# Antibody Recognition of a DUF3617 Family Protein: Mutations at the Interface

The target is a DUF3617 family protein from Hyphomicrobiales.

Target sequence: MMRRPLALLVLMAAPTLAQAAGGPLDGNYGNKEGCIYARTGDSSGADDFFLLTKEALTTSVAACEIKKIGKTHGDTTDVTFSCQAEGEDSGGDIAGKVIRTGKDAVKVTMGDGSSYGPYKRCK

Starting antibody Fv, heavy chain (HC) and light chain (LC): VH: QVQLQQPGAELVQPGTSVRLSCKASGYSFTLFELHWVKQRPGQGLEWIGEIVPVIDKTNYNEKFKTKATLTVDKSSSTAYMQLSSLTSEDSAVYYCTRGGRGKRGFAYWGQGTLVTVSA VL: DIQMTQSPASLSASVGETVTITCRASGNINNRLAWYQQKQGKSPQLLVYNANNLADGVPSRFSGSESGTQYSLKINSLQPEDFGSYYCQHYYTFPYTFGSGTKLELK

Backbone model:
């Protein structure tokens, strides 16, 4: 008797693992300057800056590491961020939600009341 | 507290390569660019390039594009610069420094590694 | 590439004097200019960013200013710890470049 993988979909082994890979963090999302930074590494120091990757959320005034990608409920994925303002030595964890607002767009809300977006997928 | 830890010195032979390390602590390593800067004894500062861990990009000063290779190990929060084909012109102090995403210059510096290429 | 022309190369002054160091950018750098202090045997330390913003912990006797592509660092009422080397640097477009430095020495 052959042991079949737990997640069916290969999408599919423990089903949860395969499914998590298709969430809203399947690409980079940002405004014009954020997407230029994602392509080139050059932020130009712009004041109107947003970039969301699978590893981080970055704005003109703060940077947040993604510590945990939690459950997805419809179009909303729970995410734990660890944020630090520019010039700070450390920051703490904050709960947030990444919300798909269209095929190629997301917005982000944070437990501190911050809200970002909607932003489109970079190129 | 943000810290960038570098070894104090490297003594190397001409024609060889050396890999310099920069161990970061006190901040989320992937969130900020790391830059490398060269200073020859009694001379000014030269920007070598940057590495941006969150997006896996590097940008080099053209002067150093064939001399220096920048890498990171995200799991150990460590940046590396390899210098190849060493000559006496490569004898210098090499700093790593944390960028501010184009907004604030370089607020945090390693102590520098003195590379001496023996004659 | 944008070049930073820094002057003077060296400057002698006494404690209590006021000095000014200048850098001229060869093109527009959109005030993306920093000033650094470097004491002998030490790493550079950020004094001023974006031309006129003091970095955290820097004494208020330091100030930066700009006019067009010319940038200045002013040090009021010099203290003994202010002697050392000073560099300007732009961070607008790659490559980033530094001025050649100013060595500030006790008269």

Every structure and outcome described here was computed by a structure prediction model, and none has been checked by experiment.

## HC G102K

This mutation replaced a glycine in CDR-H3 with lysine, and it was predicted to be helpful. Residues are numbered sequentially along each chain. HC Gly102 had sat loosely beside the target's Ser43, Ser44 and Gly45, with no side chain to offer. HC Lys102 lay against the target's Glu86, and HC Glu33 and HC Arg101 both gained contact with Tyr37 of the target. There were costs: HC Lys103 lost its salt bridge with the target's Asp47, and LC Arg32 lost a hydrogen bond to the backbone of Gly45. A positive side chain near an acidic residue probably accounts for part of the gain. The mutant became the current lead.

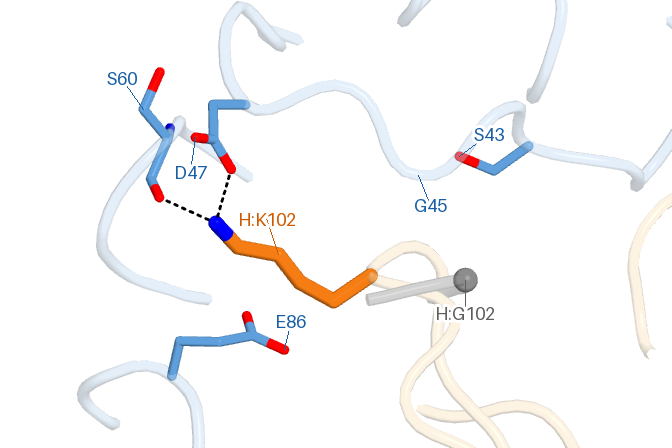
HC G102K, with the old side chain gray, the new one orange and the target's Ser43, Gly45, Asp47, Ser60 and Glu86 blue. Each close-up shows one of several predicted models, with close polar atoms joined by dashes; the text goes by what most predictions agree on, which may be fewer bonds.

## HC F32Y/G99L

Two mutations were made together, one in CDR-H1 and one in CDR-H3, and the double mutant ranked higher than the current lead. HC Phe32 had only grazed the target's Gln84, whereas HC Tyr32 settled against Ala63. HC Gly99 had no steady partner, and HC Leu99 came only loosely near Ser43. Elsewhere, the backbones of HC Gln1 and HC Gly26 each formed a hydrogen bond with the backbone of the target's Gly87, while HC Arg101 lost its contacts with Tyr37, Ser43 and Phe49. The new backbone bonds may have helped, but the two mutations were never separated, so neither can be credited alone. Both were carried forward.

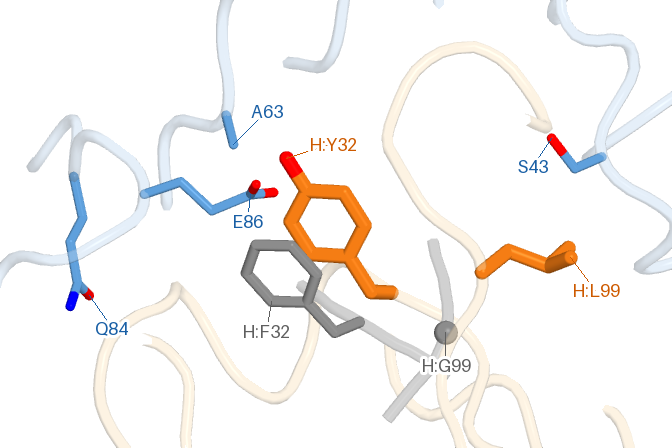
HC F32Y/G99L, with the old side chains gray, the new ones orange and the target's Ser43, Ala63, Gln84 and Glu86 blue.

## HC V52I

This CDR-H2 mutation added a single methylene group, and the predicted effect was negative. HC Val52 had rested against the target's Tyr37 and Gly41, and HC Ile52 touched the same two residues. Neighboring HC Ile55 even gained contact with Tyr37. The contacts therefore do not explain the loss; slight crowding from the larger side chain is possible. The current lead kept HC Val52.

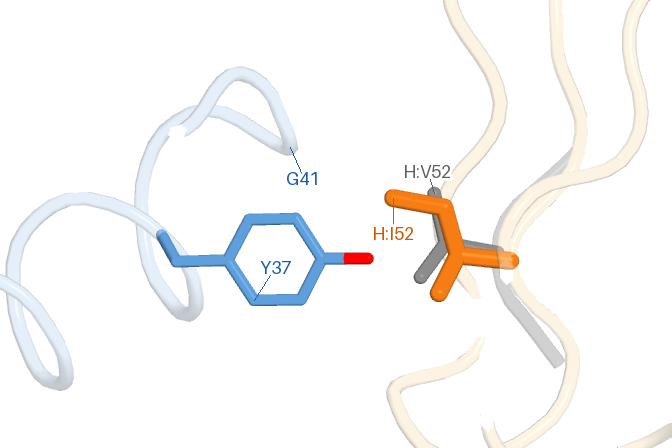
HC V52I, with the old side chain gray, the new one orange and the target's Tyr37 and Gly41 blue.

## HC K103H

Here a lysine in CDR-H3 became histidine, and the mutant fell far behind in the prediction. In the current lead, HC Lys103 formed a salt bridge with the target's Asp42 and a hydrogen bond to the backbone of Ser43. HC His103 kept neither and had only a loose contact with Glu86. The whole predicted pose shifted, and the backbone hydrogen bonds from HC Gln1 and HC Gly26 to Gly87 disappeared. Histidine is shorter than lysine and mostly uncharged at neutral pH, so it was probably a poor substitute beside an aspartate. The mutation was not kept.

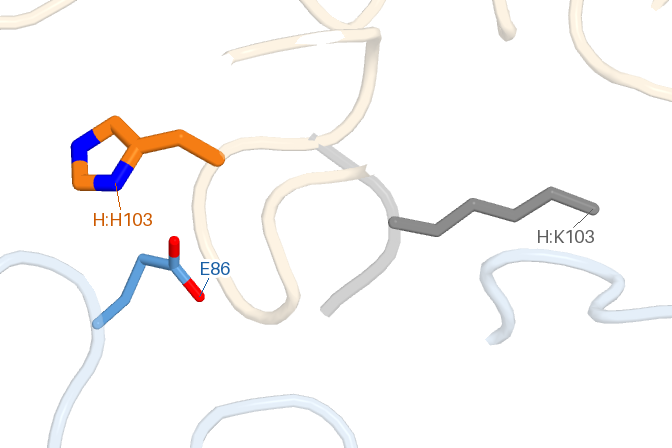
HC K103H, with the old binder laid onto the new pose, the old side chain gray, the new one orange and the target's Glu86 blue.

## HC R98Y

At the start of CDR-H3, arginine was exchanged for tyrosine, a change predicted to be very harmful. HC Arg98 had paired with the target's Glu86 in a salt bridge. HC Tyr98 still reached Glu86, through a hydrogen bond and direct packing, but without a positive charge. The backbone bonds to Gly87 were lost, as was the contact between HC Val52 and Gly41. New contacts, including a hydrogen bond from HC Arg101 to Tyr37, did not compensate. The likely lesson is that Glu86 needed a charged partner here, not merely a polar one. The current lead was unchanged.

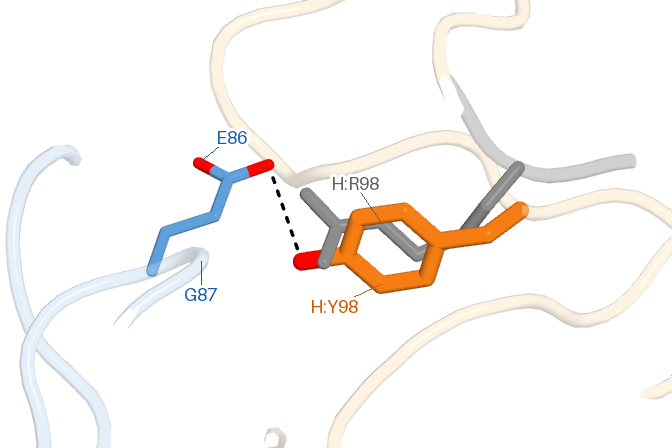
HC R98Y, with the old side chain gray, the new one orange and the target's Glu86 and Gly87 blue.

## LC F94R

This mutation put arginine in place of a CDR-L3 phenylalanine, and the mutant ranked far lower. LC Phe94 had covered the target's Gly41 and Asp42. LC Arg94 still lay against Asp42 and gained a hydrogen bond to the backbone of Thr40, but it gave up Gly41, and no salt bridge with Asp42 appeared. On the heavy chain, Thr30 lost its hydrogen bond to Glu65, Leu31 its contact with the same residue, and Glu33 its packing against Tyr37. The flat, nonpolar surface of phenylalanine probably suited this spot better than added charge. LC Phe94 stayed.

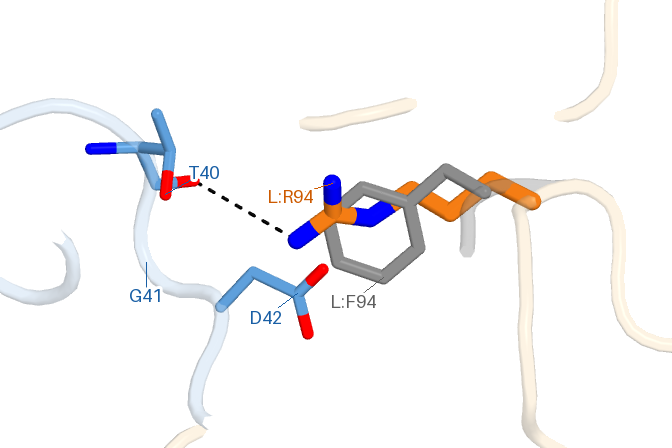
LC F94R, with the old side chain gray, the new one orange and the target's Thr40, Gly41 and Asp42 blue.

## LC T93N

Next door in CDR-L3, threonine became asparagine, and the mutation was predicted to be harmless, with about the same rank as the current lead. LC Thr93 had made only slight contact with the target's Asp42, and LC Asn93 did the same. Both side chains are small, polar and uncharged, which fits the lack of effect. With no gain to justify it, the mutation was not adopted.

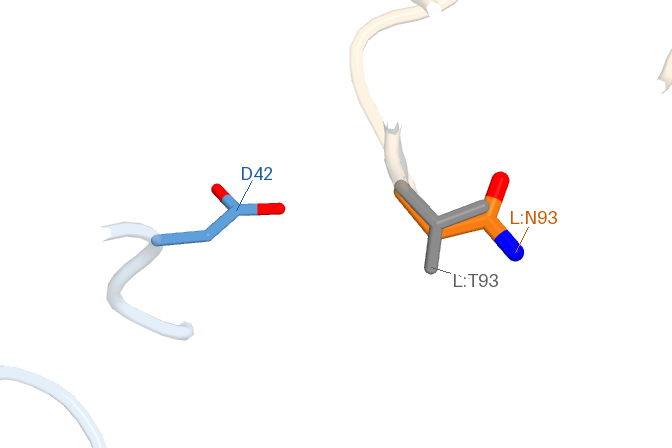
LC T93N, with the old side chain gray, the new one orange and the target's Asp42 blue.

## HC E33K

This mutation reversed a charge in CDR-H1, from glutamate to lysine, and the predicted effect was strongly negative. HC Glu33 had formed a hydrogen bond with the target's Tyr37 and packed against it. For the lysine mutant, the model could not settle on a reliable way of binding, so its individual contacts cannot be interpreted. Lysine cannot reproduce the acidic group that met the tyrosine, which is a plausible cause. HC Glu33 remained in the current lead.

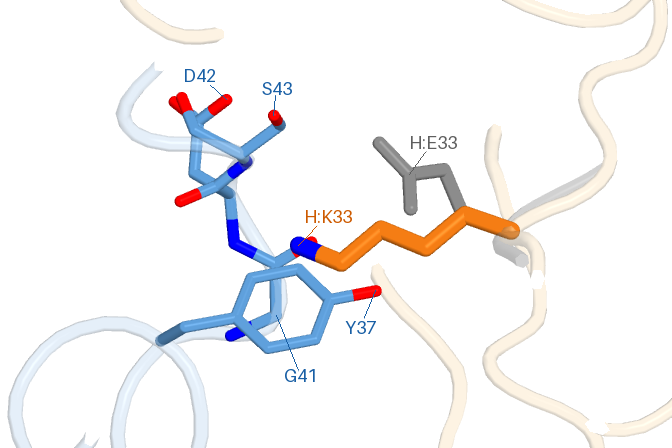
HC E33K, with the mutant laid onto the earlier design's pose, the old side chain gray, the new one orange and the target's Tyr37, Gly41, Asp42 and Ser43 blue.

## LC R32K

In CDR-L1, arginine was changed to lysine, and the mutant came out level with the current lead. LC Arg32 had made a hydrogen bond to the backbone of the target's Ser44. LC Lys32 lost that bond and kept only a faint contact with the same residue. The positive charge was preserved, and the missing bond seems to have counted for little in the prediction. The arginine was retained.

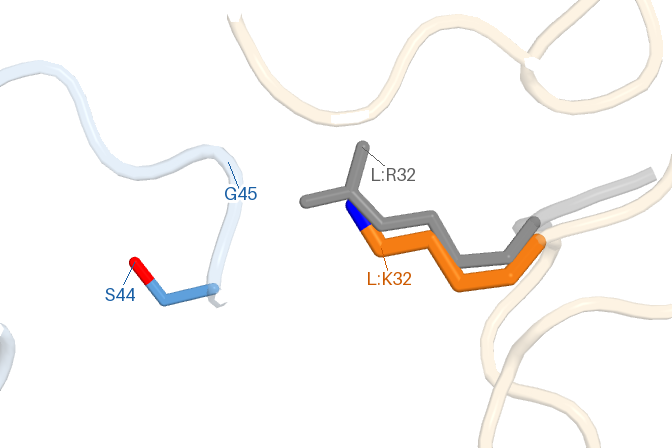
LC R32K, with the old side chain gray, the new one orange and the target's Ser44 and Gly45 blue.

## HC V52I/V54I

Two CDR-H2 valines were enlarged to isoleucine together, and the double mutant came out far behind. HC Ile52 kept its predecessor's contacts with the target's Tyr37 and Gly41. HC Ile54 packed against Thr53 and Ala56, where HC Val54 had made only weak contact, and HC Lys57 gained contact with Arg39. More contact thus accompanied a much worse rank, which the contacts cannot explain. V52I alone had already been harmful, though less so; V54I was not tested alone, so its share is uncertain. Neither mutation was carried forward.

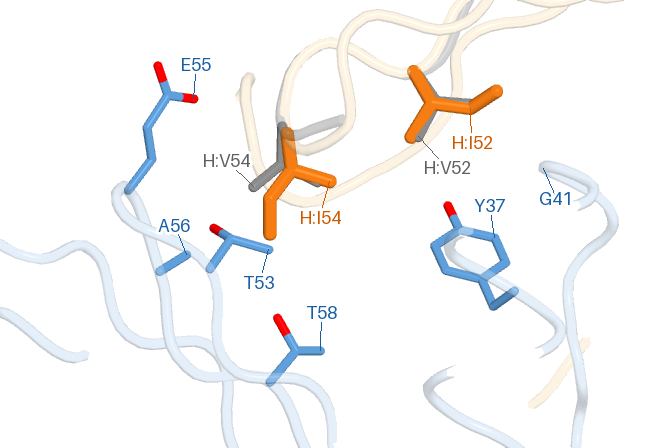
HC V52I/V54I, with the old side chains gray, the new ones orange and the target's Tyr37, Gly41, Thr53, Glu55, Ala56 and Thr58 blue.

## HC R101G

This mutation removed an entire side chain from CDR-H3, and it was predicted to be harmful. HC Arg101 had lain against the target's Glu86, while HC Gly101 had no steady partner. HC Val54 and HC Lys57 gained contacts with Thr53 and Arg39, but HC Asp56 moved close to the target's Glu55, placing like charges together. Losing a positive side chain beside Glu86 probably contributed to the decline. The current lead kept its arginine.

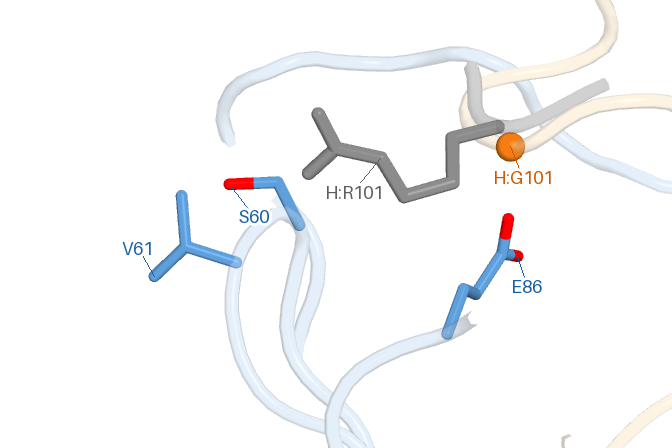
HC R101G, with the old side chain gray, the new one orange and the target's Ser60, Val61 and Glu86 blue.

## HC I55L

Isoleucine became leucine in CDR-H2, a change of shape without a change of size, and the mutant came out ahead in the prediction. HC Ile55 had rested on the target's Ala38; HC Leu55 covered both Ala38 and Tyr37. Nearby, HC Lys57 gained a hydrogen bond to the backbone of Arg39 and packed against that residue, while HC Val52 gave up its contact with Tyr37. Leucine's different branching probably let it share its nonpolar surface between the two residues. This mutant became the current lead.

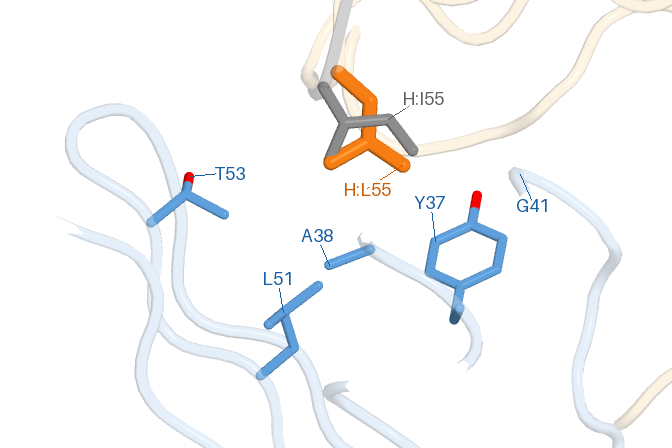
HC I55L, with the old side chain gray, the new one orange and the target's Tyr37, Ala38, Gly41, Leu51 and Thr53 blue.

## HC L55Y

The same position was then changed from leucine to tyrosine, with a large negative predicted effect. HC Tyr55 left the target's Tyr37 and Ala38 and lay against Thr53 and Glu55 instead. HC Leu31 lost its contact with Ala56, and HC Lys57 lost both its hydrogen bond to the backbone of Arg39 and its packing there. The bulkier, more polar ring was probably unable to take leucine's place. HC Leu55 was kept.

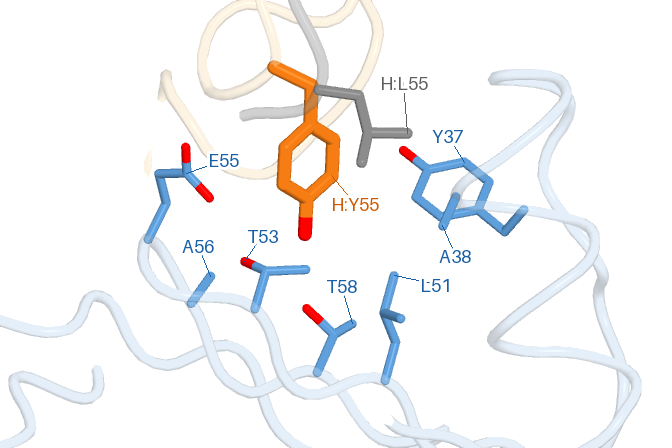
HC L55Y, with the old side chain gray, the new one orange and the target's Tyr37, Ala38, Leu51, Thr53, Glu55, Ala56 and Thr58 blue.

## HC K103Y

Lysine 103 of CDR-H3 was replaced with tyrosine, and the mutant ranked far lower. The salt bridge with the target's Asp42 vanished, together with the hydrogen bond to the backbone of Ser43, leaving HC Tyr103 with a marginal contact to Glu86. The backbone bonds from HC Gln1 and HC Gly26 to Gly87 were lost too. HC Arg101, HC Tyr108 and LC Arg32 found new contacts, without rescuing the rank. As with histidine, the loss of lysine's charge beside Asp42 is the likeliest reason. The mutation was rejected.

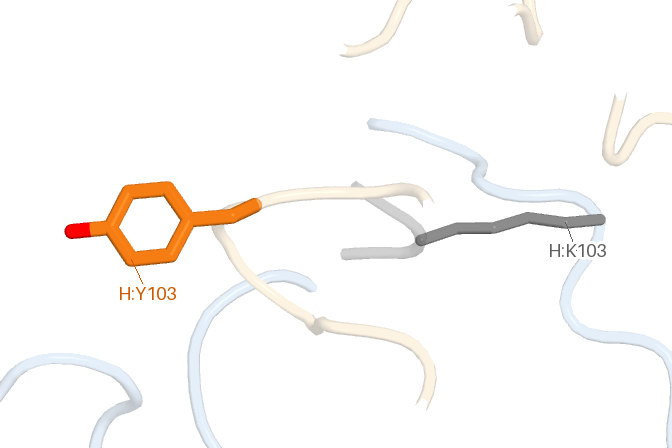
HC K103Y, with the old binder laid onto the new pose, the old side chain gray and the new one orange, and no target residue close enough to be drawn.

## The Overall Best Design

The best design combined HC G102K, HC F32Y/G99L and HC I55L, and it ranked far higher than the starting antibody in the prediction.

Best design, heavy and light chains: VH: QVQLQQPGAELVQPGTSVRLSCKASGYSFTLYELHWVKQRPGQGLEWIGEIVPVLDKTNYNEKFKTKATLTVDKSSSTAYMQLSSLTSEDSAVYYCTRLGRKKRGFAYWGQGTLVTVSA VL: DIQMTQSPASLSASVGETVTITCRASGNINNRLAWYQQKQGKSPQLLVYNANNLADGVPSRFSGSESGTQYSLKINSLQPEDFGSYYCQHYYTFPYTFGSGTKLELK

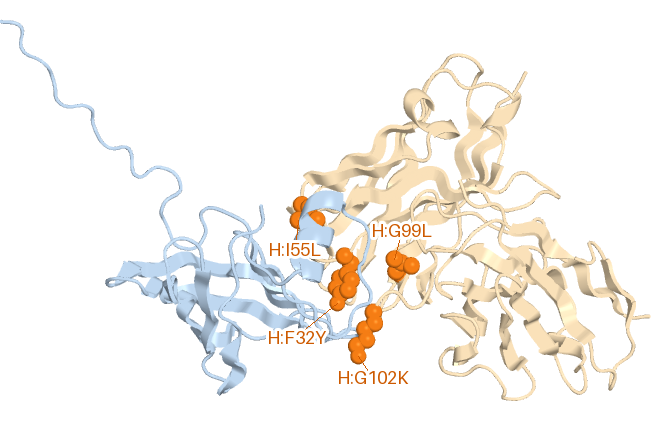
The whole final complex, with the target pale blue, the binder pale orange and the side chains that differ from the start shown as orange spheres.

## What This Target Wants from a Binder

The predictions favored a positively charged CDR-H3 facing the target's acidic residues. Lysine at HC 103, paired with Asp42, was the clearest need, since both histidine and tyrosine were far worse. Arginine at HC 98 suited Glu86 better than tyrosine did, and arginine at HC 101 was better than glycine. Lysine at HC 102 was better than glycine, and in the final model it formed a salt bridge with Asp47.

Charge was not welcome everywhere. LC 94 favored phenylalanine over arginine, even beside Asp42, and HC 33 favored glutamate, which met Tyr37, over lysine. At HC 55, leucine surpassed isoleucine and, by a wide margin, tyrosine, so a compact nonpolar side chain against Tyr37 and Ala38 seems best. HC 52 favored valine over isoleucine; enlarging HC 54 as well accompanied a worse result, but its own effect remains unknown. Tyrosine at HC 32 and leucine at HC 99 helped as a pair only, as far as was tested. LC 93 and LC 32 tolerated similar replacements.

The predictions therefore advise against removing positive charge from CDR-H3, reversing the charge at HC 33, or adding bulk to CDR-H2 merely to gain contacts. Whether any of these designs truly binds remains unknown.